Antibody edits against human ARHGEF33

The surface this antibody covers on human Rho guanine nucleotide exchange factor 33 (ARHGEF33) is largely helical, with nonpolar side chains lying among charged and polar ones. The binder is an Fv, made of a heavy (VH) and a light (VL) variable domain. All structures and effects on binding described here are computed, not measured.

Target sequence: KRQTVALELLESERKYVINISLILKIKATFQGSDGKRNSKERSLFPGSLRYLVQQHLDLLHALQERVLKWPRQGVLGDLFLKLTNDENNFLDYYVAYLRDLPECISLVHVVVLKEGDEEIKSDIYTLFFHIVQRIPEYLIHLQNVLKFTEQEHPDYYLLLVCVQRLRVFISHYTLL

Starting design: VH: QVQLVESGGGVVQPGRSLRLSCTASGFTFSYYQMHWVRQAPAKGLEWVAHISTDGRYKYYADSVKGRFTFSRDNSQDTLYLQLNSLRPEDTAVYYCARDSFFETAQDAFDIWGQGTMVTVSS VL: AIRMTQSPSSFSASTGDRVTITCRASERISNYVAWYQQKSGKAPKFLIYAASTLQSGVPSRFSGSGSGTDFTLTINSLQSEDFATYYCQQYDSYPYTFGQGTRVEIT

Structure prediction before any mutation:
Amino acid sequence: KRQTVALELLESERKYVINISLILKIKATFQGSDGKRNSKERSLFPGSLRYLVQQHLDLLHALQERVLKWPRQGVLGDLFLKLTNDENNFLDYYVAYLRDLPECISLVHVVVLKEGDEEIKSDIYTLFFHIVQRIPEYLIHLQNVLKFTEQEHPDYYLLLVCVQRLRVFISHYTLL
Amino acid sequence: QVQLVESGGGVVQPGRSLRLSCTASGFTFSYYQMHWVRQAPAKGLEWVAHISTDGRYKYYADSVKGRFTFSRDNSQDTLYLQLNSLRPEDTAVYYCARDSFFETAQDAFDIWGQGTMVTVSS
Amino acid sequence: AIRMTQSPSSFSASTGDRVTITCRASERISNYVAWYQQKSGKAPKFLIYAASTLQSGVPSRFSGSGSGTDFTLTINSLQSEDFATYYCQQYDSYPYTFGQGTRVEIT
């Protein structure tokens, strides 16, 4: 049962990473050789975007190796503990992402309205929102793994700390 | 055993059309964005087109925009490039290439096919 | 579009030589630069991404460096299988563009 829930987490992460890779391709369409990149392109997309995408991809690769070769006492908590560690800047870059996002949404609205491509505007907003929701989604996934983790399991304490860290982070997250 | 195999090249007169195909094997095709890159005889490489994982987003080099159409069929693990209104300067070996994003978080080209030759001459 | 200009266009070298190829972008770009090796009649082979990161399976004698507009590929003891044409490529923005190539020949 733990293995089933771990596989669900892996598949969710795989789908998530594939979807957010589209935002980087869309971002590239607003870059050019005309010299306006630094003044306009920097405002349209959050500055921490590429760092966050890289971190999510690294997590996916670690999950693939761990979950697909699932041992009898498979552990996931160490991966999320490393990700959310105070010395890791991952959650700090998420805060920066959230702070940048309202201005980015406003500018995308103006720029895309000018060009008349309503469909791409909707797609950008959807992808921005997927990134916002991913931390709460991690909490739900880890709570489900913890639910099927016995107290004596080596993963129990690790997961408990991860869940607590994510709850604290989300509590500072007043808009979500 | 990761492999890309192009087909559909040939010799055609200017103004005619060709359809190129690229078949993928050995990896999960729907996870990867894909590109076409061409190389004129004894010349360098030129990026031609890009398609997103689900086929919704397509981008073209200015030299082919409006004439070439890129598509994909994820159920058949196959890419298509429709070449319309062909010109002598379109003469090249056409490669399909896999975007490395899912492997490296970088949009370089990690797997290439062997290419298919398109010759446009009167 | 961002032009990538390689130098030199070609040169001759001997096995064991240290080879340096440069690639200059027409404007400042991030480190979104890749390098490829192409032997006659073959498809390009992926060597380096992110300006300096070696692709898995590429020999350690290859290295990349650079930032801004100037990027370098170095082969640090040329082997017989390294005689080929080398291309740089930017993937910072569309259209993605390649350098014109540098051919490394046997002396």
């Amino acid at each position: 049962k733990r293995q089933t829930v771990a596989l669900e987490l892996l598949e969710s992460e795989r789908k998530y990473v594939i979807n957010i890779s589209l935002i980087l391709k869309i971002k590239a369409t607003f870059q050019g050789s005309d010299g306006k990149r630094n003044s306009k392109e920097r405002s349209l997309f959050p500055g921490s975007l590429r760092y966050l995408v890289q971190q999510h991809l690294d997590l996916l690769h670690a999950l693939q190796e761990r979950v697909l070769k699932w041992p009898r006492q498979g552990v996931l908590g160490d991966l999320f503990l490393k990700l959310t560690n105070d010395e890791n800047n991952f959650l700090d870059y998420y805060v920066a992402y959230l702070r940048d996002l309202p201005e980015c949404i406003s500018l995308v609205h103006v720029v895309v309205l000018k060009e008349g491509d309503e469909e791409i505007k909707s797609d950008i907003y959807t992808l921005f929102f997927h990134i916002v929701q991913r931390i709460p989604e991690y909490l739900i996934h880890l709570q489900n793994v913890l639910k099927f983790t016995e107290q004596e399991h080596p993963d129990y304490y690790l997961l408990l700390v991860c869940v607590q860290r994510l709850r604290v982070f989300i509590s500072h997250y007043t808009l979500l | 055993q990761v492999q890309l195999v192009e087909s559909g090249g040939g010799v055609v007169q200017p103004g005619r059309s060709l359809r190129l195909s690229c078949t993928a094997s050995g990896f999960t095709f729907s996870y990867y964005q894909m590109h076409w890159v061409r190389q004129a005889p004894a010349k360098g490489l030129e990026w031609v087109a890009h398609i997103s994982t689900d086929g919704r987003y397509k981008y073209y080099a200015d030299s082919v925009k409006g004439r070439f159409t890129f598509s994909r069929d994820n159920s058949q693990d196959t890419l298509y490039l429709q070449l319309n209104s062909l010109r002598p300067e379109d003469t090249a070996v056409y490669y399909c290439a896999r975007d490395s994003f899912f492997e490296t978080a970088q949009d370089a080209f990690d797997i290439w096919g062997q290419g298919t030759m398109v010759t446009v001459s009167s | 579009a961002i032009r990538m200009t390689q130098s030199p266009s070609s040169f001759s070298a001997s096995t064991g030589d240290r080879v340096t190829i440069t690639c200059r972008a027409s404007e400042r770009i991030s480190n979104y630069v890749a390098w490829y090796q192409q032997k006659s009649g073959k498809a390009p082979k992926f060597l380096i991404y992110a300006a300096s990161t070696l692709q898995s399976g590429v020999p350690s004698r290859f290295s990349g460096s650079g930032s801004g507009t100037d990027f370098t590929l170095t082969i640090n003891s040329l082997q017989s299988e390294d005689f080929a044409t080398y291309y740089c490529q930017q993937y910072d923005s569309y259209p993605y563009t390649f350098g014109q190539g540098t051919r490394v020949e046997i002396t």

Numbering is sequential along each chain and follows no antibody scheme. Binder residues are marked VH or VL, and all others belong to the target. Each mutant is made from and compared with the working design, the best so far.

1. Problem: VH Tyr31, in CDR-H1, hydrogen bonds to target Arg14 and rests against Arg14 and Ile18. What does VH p.Tyr31Met do? Solution: The mutant scores below the working design, so tyrosine stays. Methionine cannot be placed reliably, leaving its contacts unknown. A flexible chain may cover this patch less well than a flat ring.

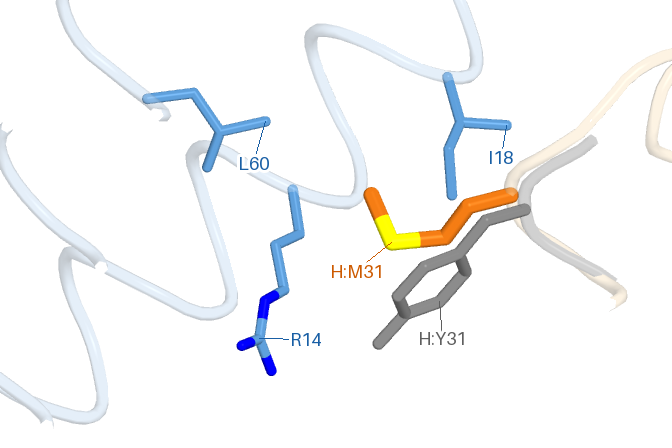
VH p.Tyr31Met is shown with the old side chain in gray, the new one in orange, and target Arg14, Ile18 and Leu60 in blue. Only one of the repeated predictions is pictured each time, with dashes for its possible hydrogen bonds; the discussion ignores those that don't recur across predictions.

2. Problem: How does VH p.Tyr31Trp fare at the same position? Solution: It comes out ahead in the prediction and becomes the working design. Tryptophan lies against target Arg14 and Ile18 without tyrosine's hydrogen bond. This suggests that a broad aromatic face, which suits both arginine's flat charged group and isoleucine's hydrocarbon, matters more here than the hydroxyl.

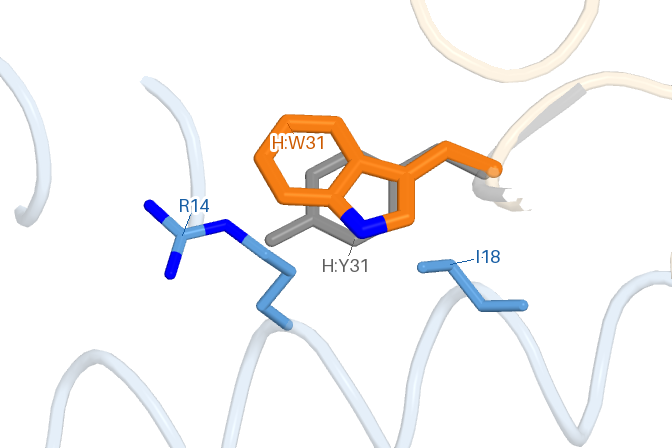
VH p.Tyr31Trp is shown beside target Arg14 and Ile18.

3. Problem: VH Asp99, in CDR-H3, forms a salt bridge with target Lys25. What follows from VH p.Asp99Trp? Solution: The mutant is expected to be a much weaker binder, and aspartate is kept. The tryptophan's position is uncertain, but a neutral ring cannot form the salt bridge. Lost charge pairing and added bulk are both plausible causes.

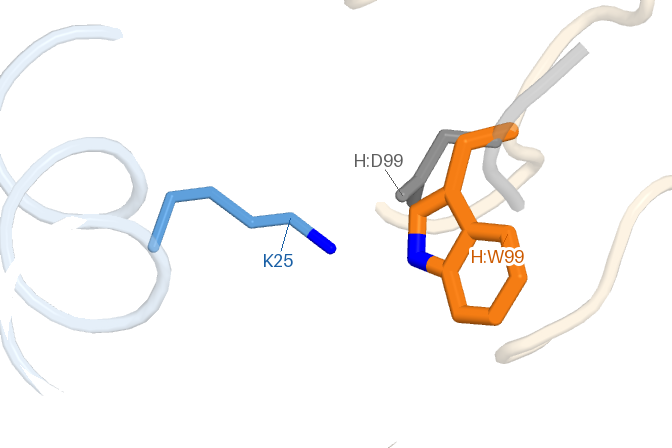
VH p.Asp99Trp is shown with target Lys25.

4. Problem: VH Trp31 now covers target Arg14 and Ile18. What is the effect of VH p.Trp31Lys? Solution: This mutant scores far below the working design and is dropped. The prediction gives no dependable placement for the lysine. The edit removes the ring and introduces a positive charge where an arginine is the neighbour, and either change could hurt.

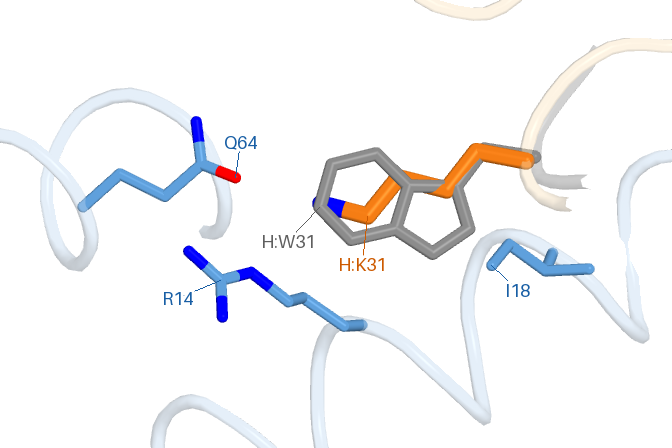
VH p.Trp31Lys appears with target Arg14, Ile18 and Gln64.

5. Problem: VH His50, in CDR-H2, sits against target Lys25. What happens with VH p.His50Tyr? Solution: The mutant is expected to be a much stronger binder and takes over as the working design. Tyrosine touches the same lysine, so the contacts alone do not explain the gain. Its larger ring may fit better along the hydrocarbon part of that side chain.

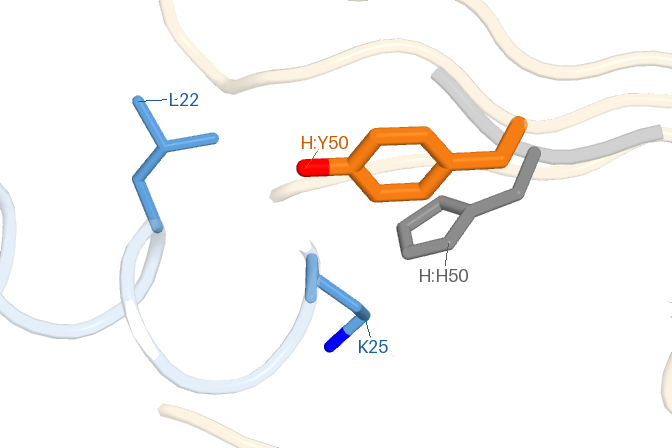
VH p.His50Tyr is drawn with target Leu22 and Lys25.

6. Problem: VL Tyr94, in CDR-L3, lies across target Lys25, Ala28 and Thr29. How does VL p.Tyr94Lys compare? Solution: It comes out far behind in the prediction, so tyrosine remains. Lysine keeps the backbone-to-backbone hydrogen bond with Ala28, but trades the ring's packing for hydrogen bonds to Thr29 and the Lys25 backbone. Elsewhere some contacts form while others go, including VH Tyr57 with Ile26 and VH Tyr59 with Thr29. The new bonds apparently cannot repay the lost packing, and a positive charge near Lys25 may add to the cost.

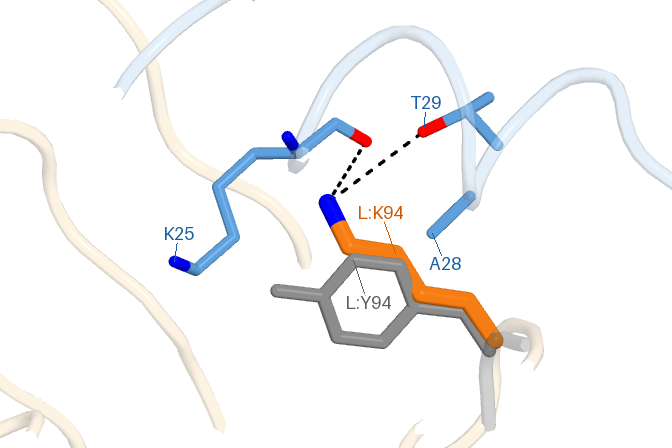
VL p.Tyr94Lys is shown with target Lys25, Ala28 and Thr29.

7. Problem: VH Ala105, in CDR-H3, touches target Gln54. What does VH p.Ala105Leu bring? Solution: The mutant scores far below the working design and is set aside. No trustworthy arrangement emerges for the leucine. One possible reading is that its branched side chain needs more room than there is beside the target helix.

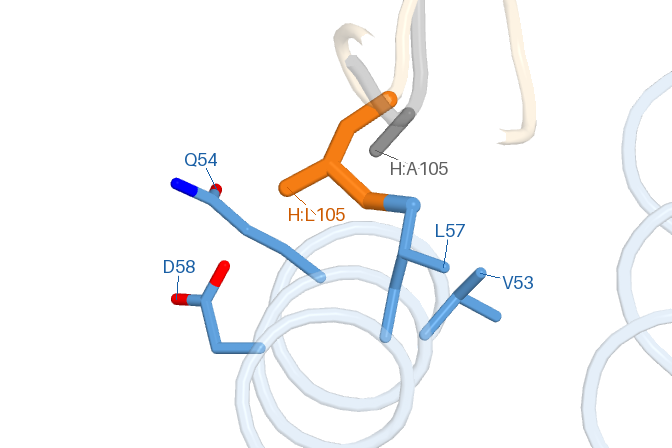
VH p.Ala105Leu appears with target Val53, Gln54, Leu57 and Asp58.

8. Problem: What about VH p.Ala105Ser at that site? Solution: It scores about level with the working design, which keeps alanine. Serine still touches target Gln54 and adds a hydrogen bond to it, while its backbone bonds to Arg50. A few contacts also appear elsewhere. Polar groups give up bonds to water on entering an interface, which may be why the additions bring no clear benefit.

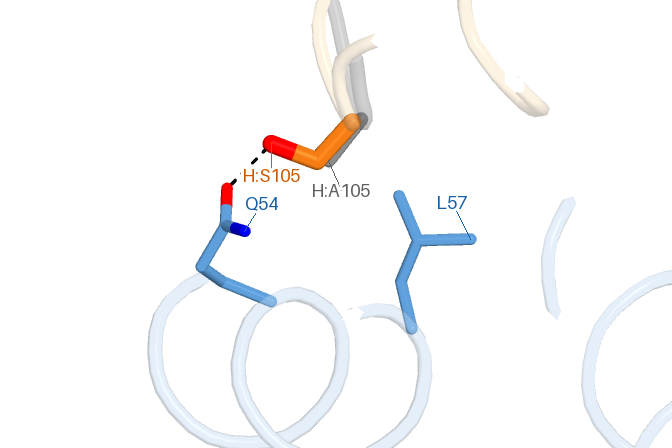
VH p.Ala105Ser is drawn beside target Gln54 and Leu57.

9. Problem: VH p.Ala105Gly removes the side chain at this position. How does the design respond? Solution: The mutant scores above the working design and replaces it. The packing against target Gln54 goes, and the glycine backbone hydrogen bonds to Arg50. Serine makes that bond too without a gain, so glycine's small size or backbone freedom is the likelier explanation.

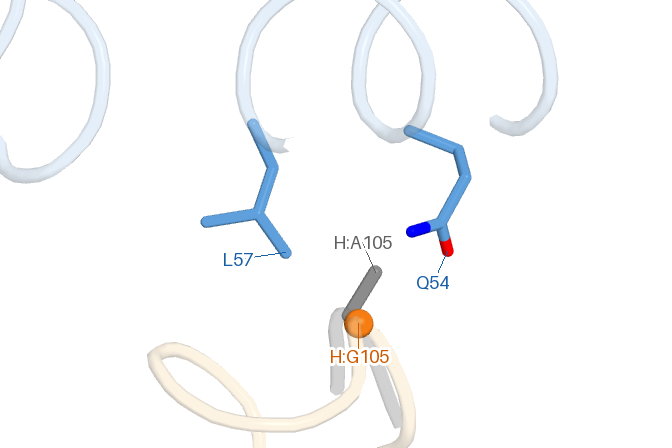
VH p.Ala105Gly is drawn beside target Gln54 and Leu57.

10. Problem: VH Gln33, in CDR-H1, rests against target Lys25. What comes of VH p.Gln33Glu? Solution: Predicted binding is about the same, and glutamine stays. Glutamate preserves the packing and adds a salt bridge to Lys25. That lysine already has acidic partners in VH Asp99 and VH Asp107, so another may offer little.

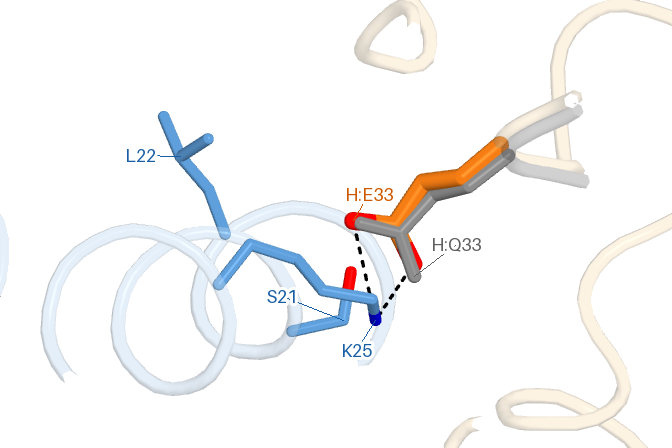
VH p.Gln33Glu is shown with target Ser21, Leu22 and Lys25.

11. Problem: VL Tyr32, in CDR-L1, contacts target Arg50, and VL Ser93, in CDR-L3, contacts Gln31. What do VL p.Tyr32Thr and VL p.Ser93Met do together? Solution: The pair comes out roughly even in the prediction, and neither is kept. Threonine only grazes Arg50, whereas methionine holds on to Gln31 and also reaches Arg42. Among other shifts, VH Arg56 loses its salt bridge with Asp123. Gains and losses may cancel, but the separate effects are unknown.

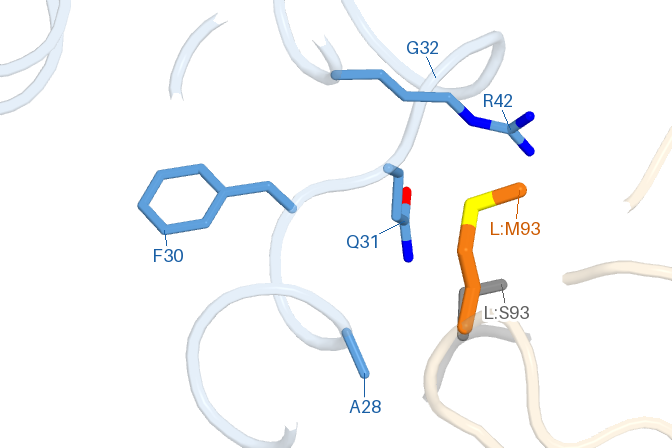
VL p.Ser93Met appears with target residues including Gln31, Gly32 and Arg42.

12. Problem: How does VH p.Gln33Asp, a shorter acid beside target Lys25, perform? Solution: It scores about the same as the working design and is not adopted. A salt bridge to Lys25 replaces glutamine's packing. Farther off, VL Glu27 and VL Asp92 pair with Arg37, while VH Asp107 loses its bridge to Arg50. As with glutamate, extra negative charge here seems to give no net advantage.

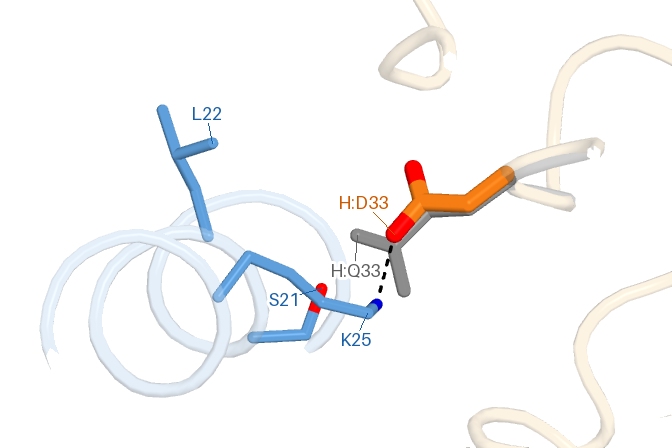
VH p.Gln33Asp is shown with target Ser21, Leu22 and Lys25.

13. Problem: In CDR-H2, VH Tyr59 touches target Lys25 and Thr29. In CDR-H3, VH Asp99 pairs with Lys25, and VH Phe102 lies against Ile18 and Leu60 while its backbone bonds to His61. What results from combining VH p.Tyr59Arg, VH p.Asp99Trp and VH p.Phe102Trp? Solution: The mutant is expected to be a far weaker binder, and all three edits are dropped. None of the new residues can be positioned with confidence. VH p.Asp99Trp is very costly alone and could account for the result, so the other two cannot be judged.

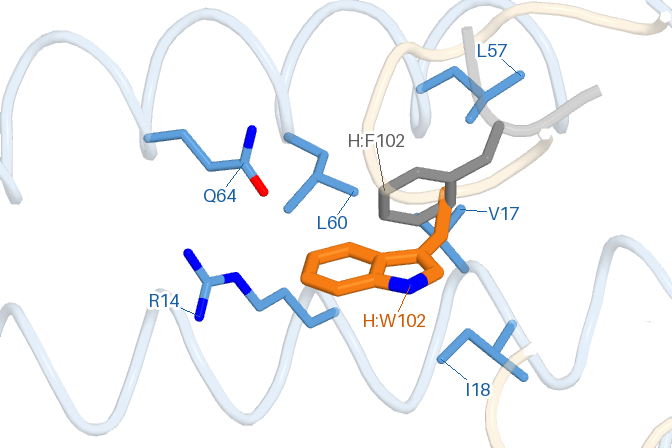
VH p.Phe102Trp is drawn with target residues including Arg14, Ile18, Leu60 and Gln64.

14. Problem: VH Thr53, in CDR-H2, meets target Ile18. Where does VH p.Thr53Ile leave the design? Solution: It comes out slightly behind in the prediction, so threonine stays. Isoleucine touches the same Ile18 and finds no new partner. Elsewhere a few contacts form, and VL Tyr94 loses its backbone hydrogen bond with Ala28. These mixed changes do not clearly explain the small decline.

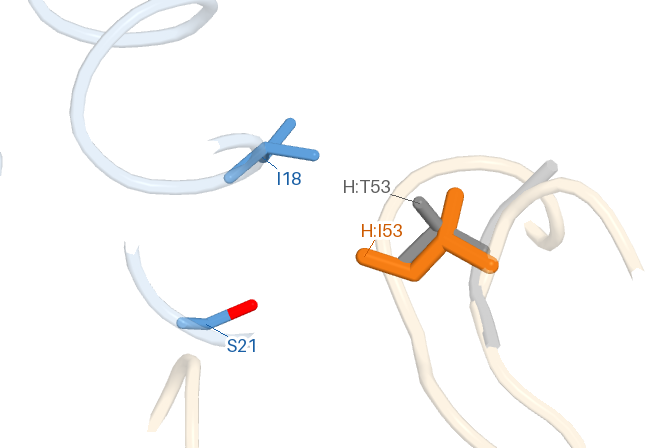
VH p.Thr53Ile appears beside target Ile18 and Ser21.

15. Problem: VH Gln106, in CDR-H3, only brushes target Arg50 and Gln54. What happens when VH p.Gln106Tyr is made together with VH p.Thr53Tyr and VH p.Phe102Tyr? Solution: The mutant scores slightly above the working design, and all three edits are kept. VH Tyr53 extends from Ile18 to Asn19 and Leu22, hydrogen bonding to Asn19. VH Tyr102 retains phenylalanine's contacts and adds hydrogen bonds to Arg14 and Gln64. VH Tyr106 lies against Arg50 and bonds to it. Tyrosine's ring and hydroxyl plausibly suit these partly polar patches, though no single edit can take the credit. Lost salt bridges, VH Arg56 with Asp123 and VH Asp107 with Arg50, may limit the gain.

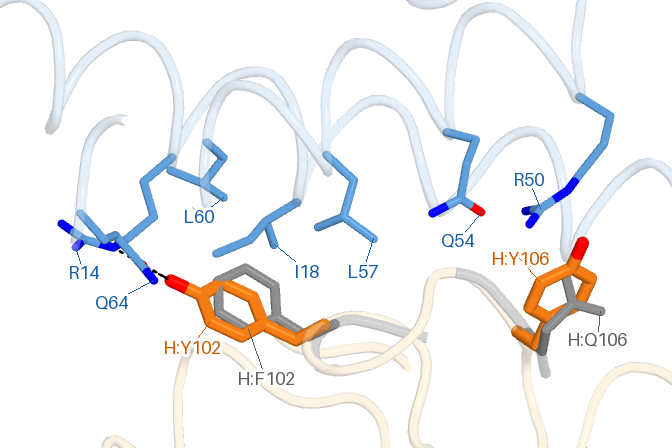
VH p.Phe102Tyr and VH p.Gln106Tyr are shown with target residues including Arg14, Ile18, Arg50, Leu60 and Gln64.

Mutant 15 is the best design overall. It scores far above the start, and its interface is predicted with confidence. Its VH carries p.Tyr31Trp, p.His50Tyr, p.Thr53Tyr, p.Phe102Tyr, p.Ala105Gly and p.Gln106Tyr, and its VL is unchanged.

Final design: VH: QVQLVESGGGVVQPGRSLRLSCTASGFTFSWYQMHWVRQAPAKGLEWVAYISYDGRYKYYADSVKGRFTFSRDNSQDTLYLQLNSLRPEDTAVYYCARDSFYETGYDAFDIWGQGTMVTVSS VL: AIRMTQSPSSFSASTGDRVTITCRASERISNYVAWYQQKSGKAPKFLIYAASTLQSGVPSRFSGSGSGTDFTLTINSLQSEDFATYYCQQYDSYPYTFGQGTRVEIT

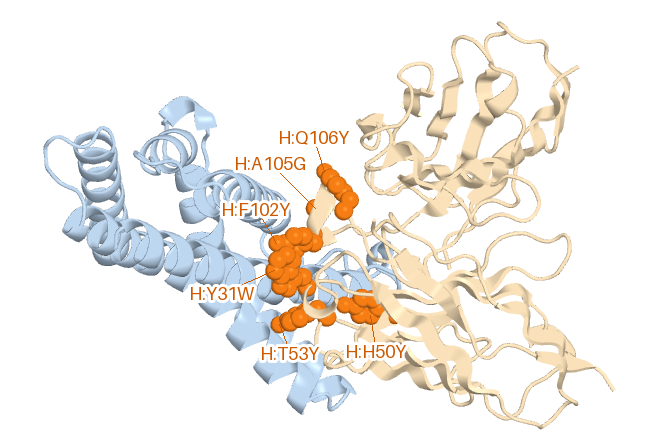
The whole final complex is shown with the target in pale blue, the binder in pale orange and the side chains that differ from the start as orange spheres.

What does this target want from a binder? The predictions favor surrounding target Lys25 with acids and aromatic rings: salt bridges from VH Asp99 and VH Asp107, packing from VH Tyr50 and a hydrogen bond from VL Tyr96. They also favor rings along the same helical stretch, with VH Trp31 over Arg14 and Ile18 and VL Tyr94 over Ala28 and Thr29. VH Phe101, never varied, covers a mostly nonpolar patch that includes Val17, Val53 and Leu57. Glycine does best of the residues tried at VH 105, and tyrosines at VH 53, 102 and 106 help slightly as a group.

The predictions argue against methionine or lysine at VH 31, lysine at VL 94, tryptophan in place of the acid at VH 99, and leucine's bulk at VH 105. They are indifferent to an acid at VH 33 or serine in place of alanine at VH 105, so an added salt bridge or hydrogen bond is not in itself a reason to expect stronger binding on this surface.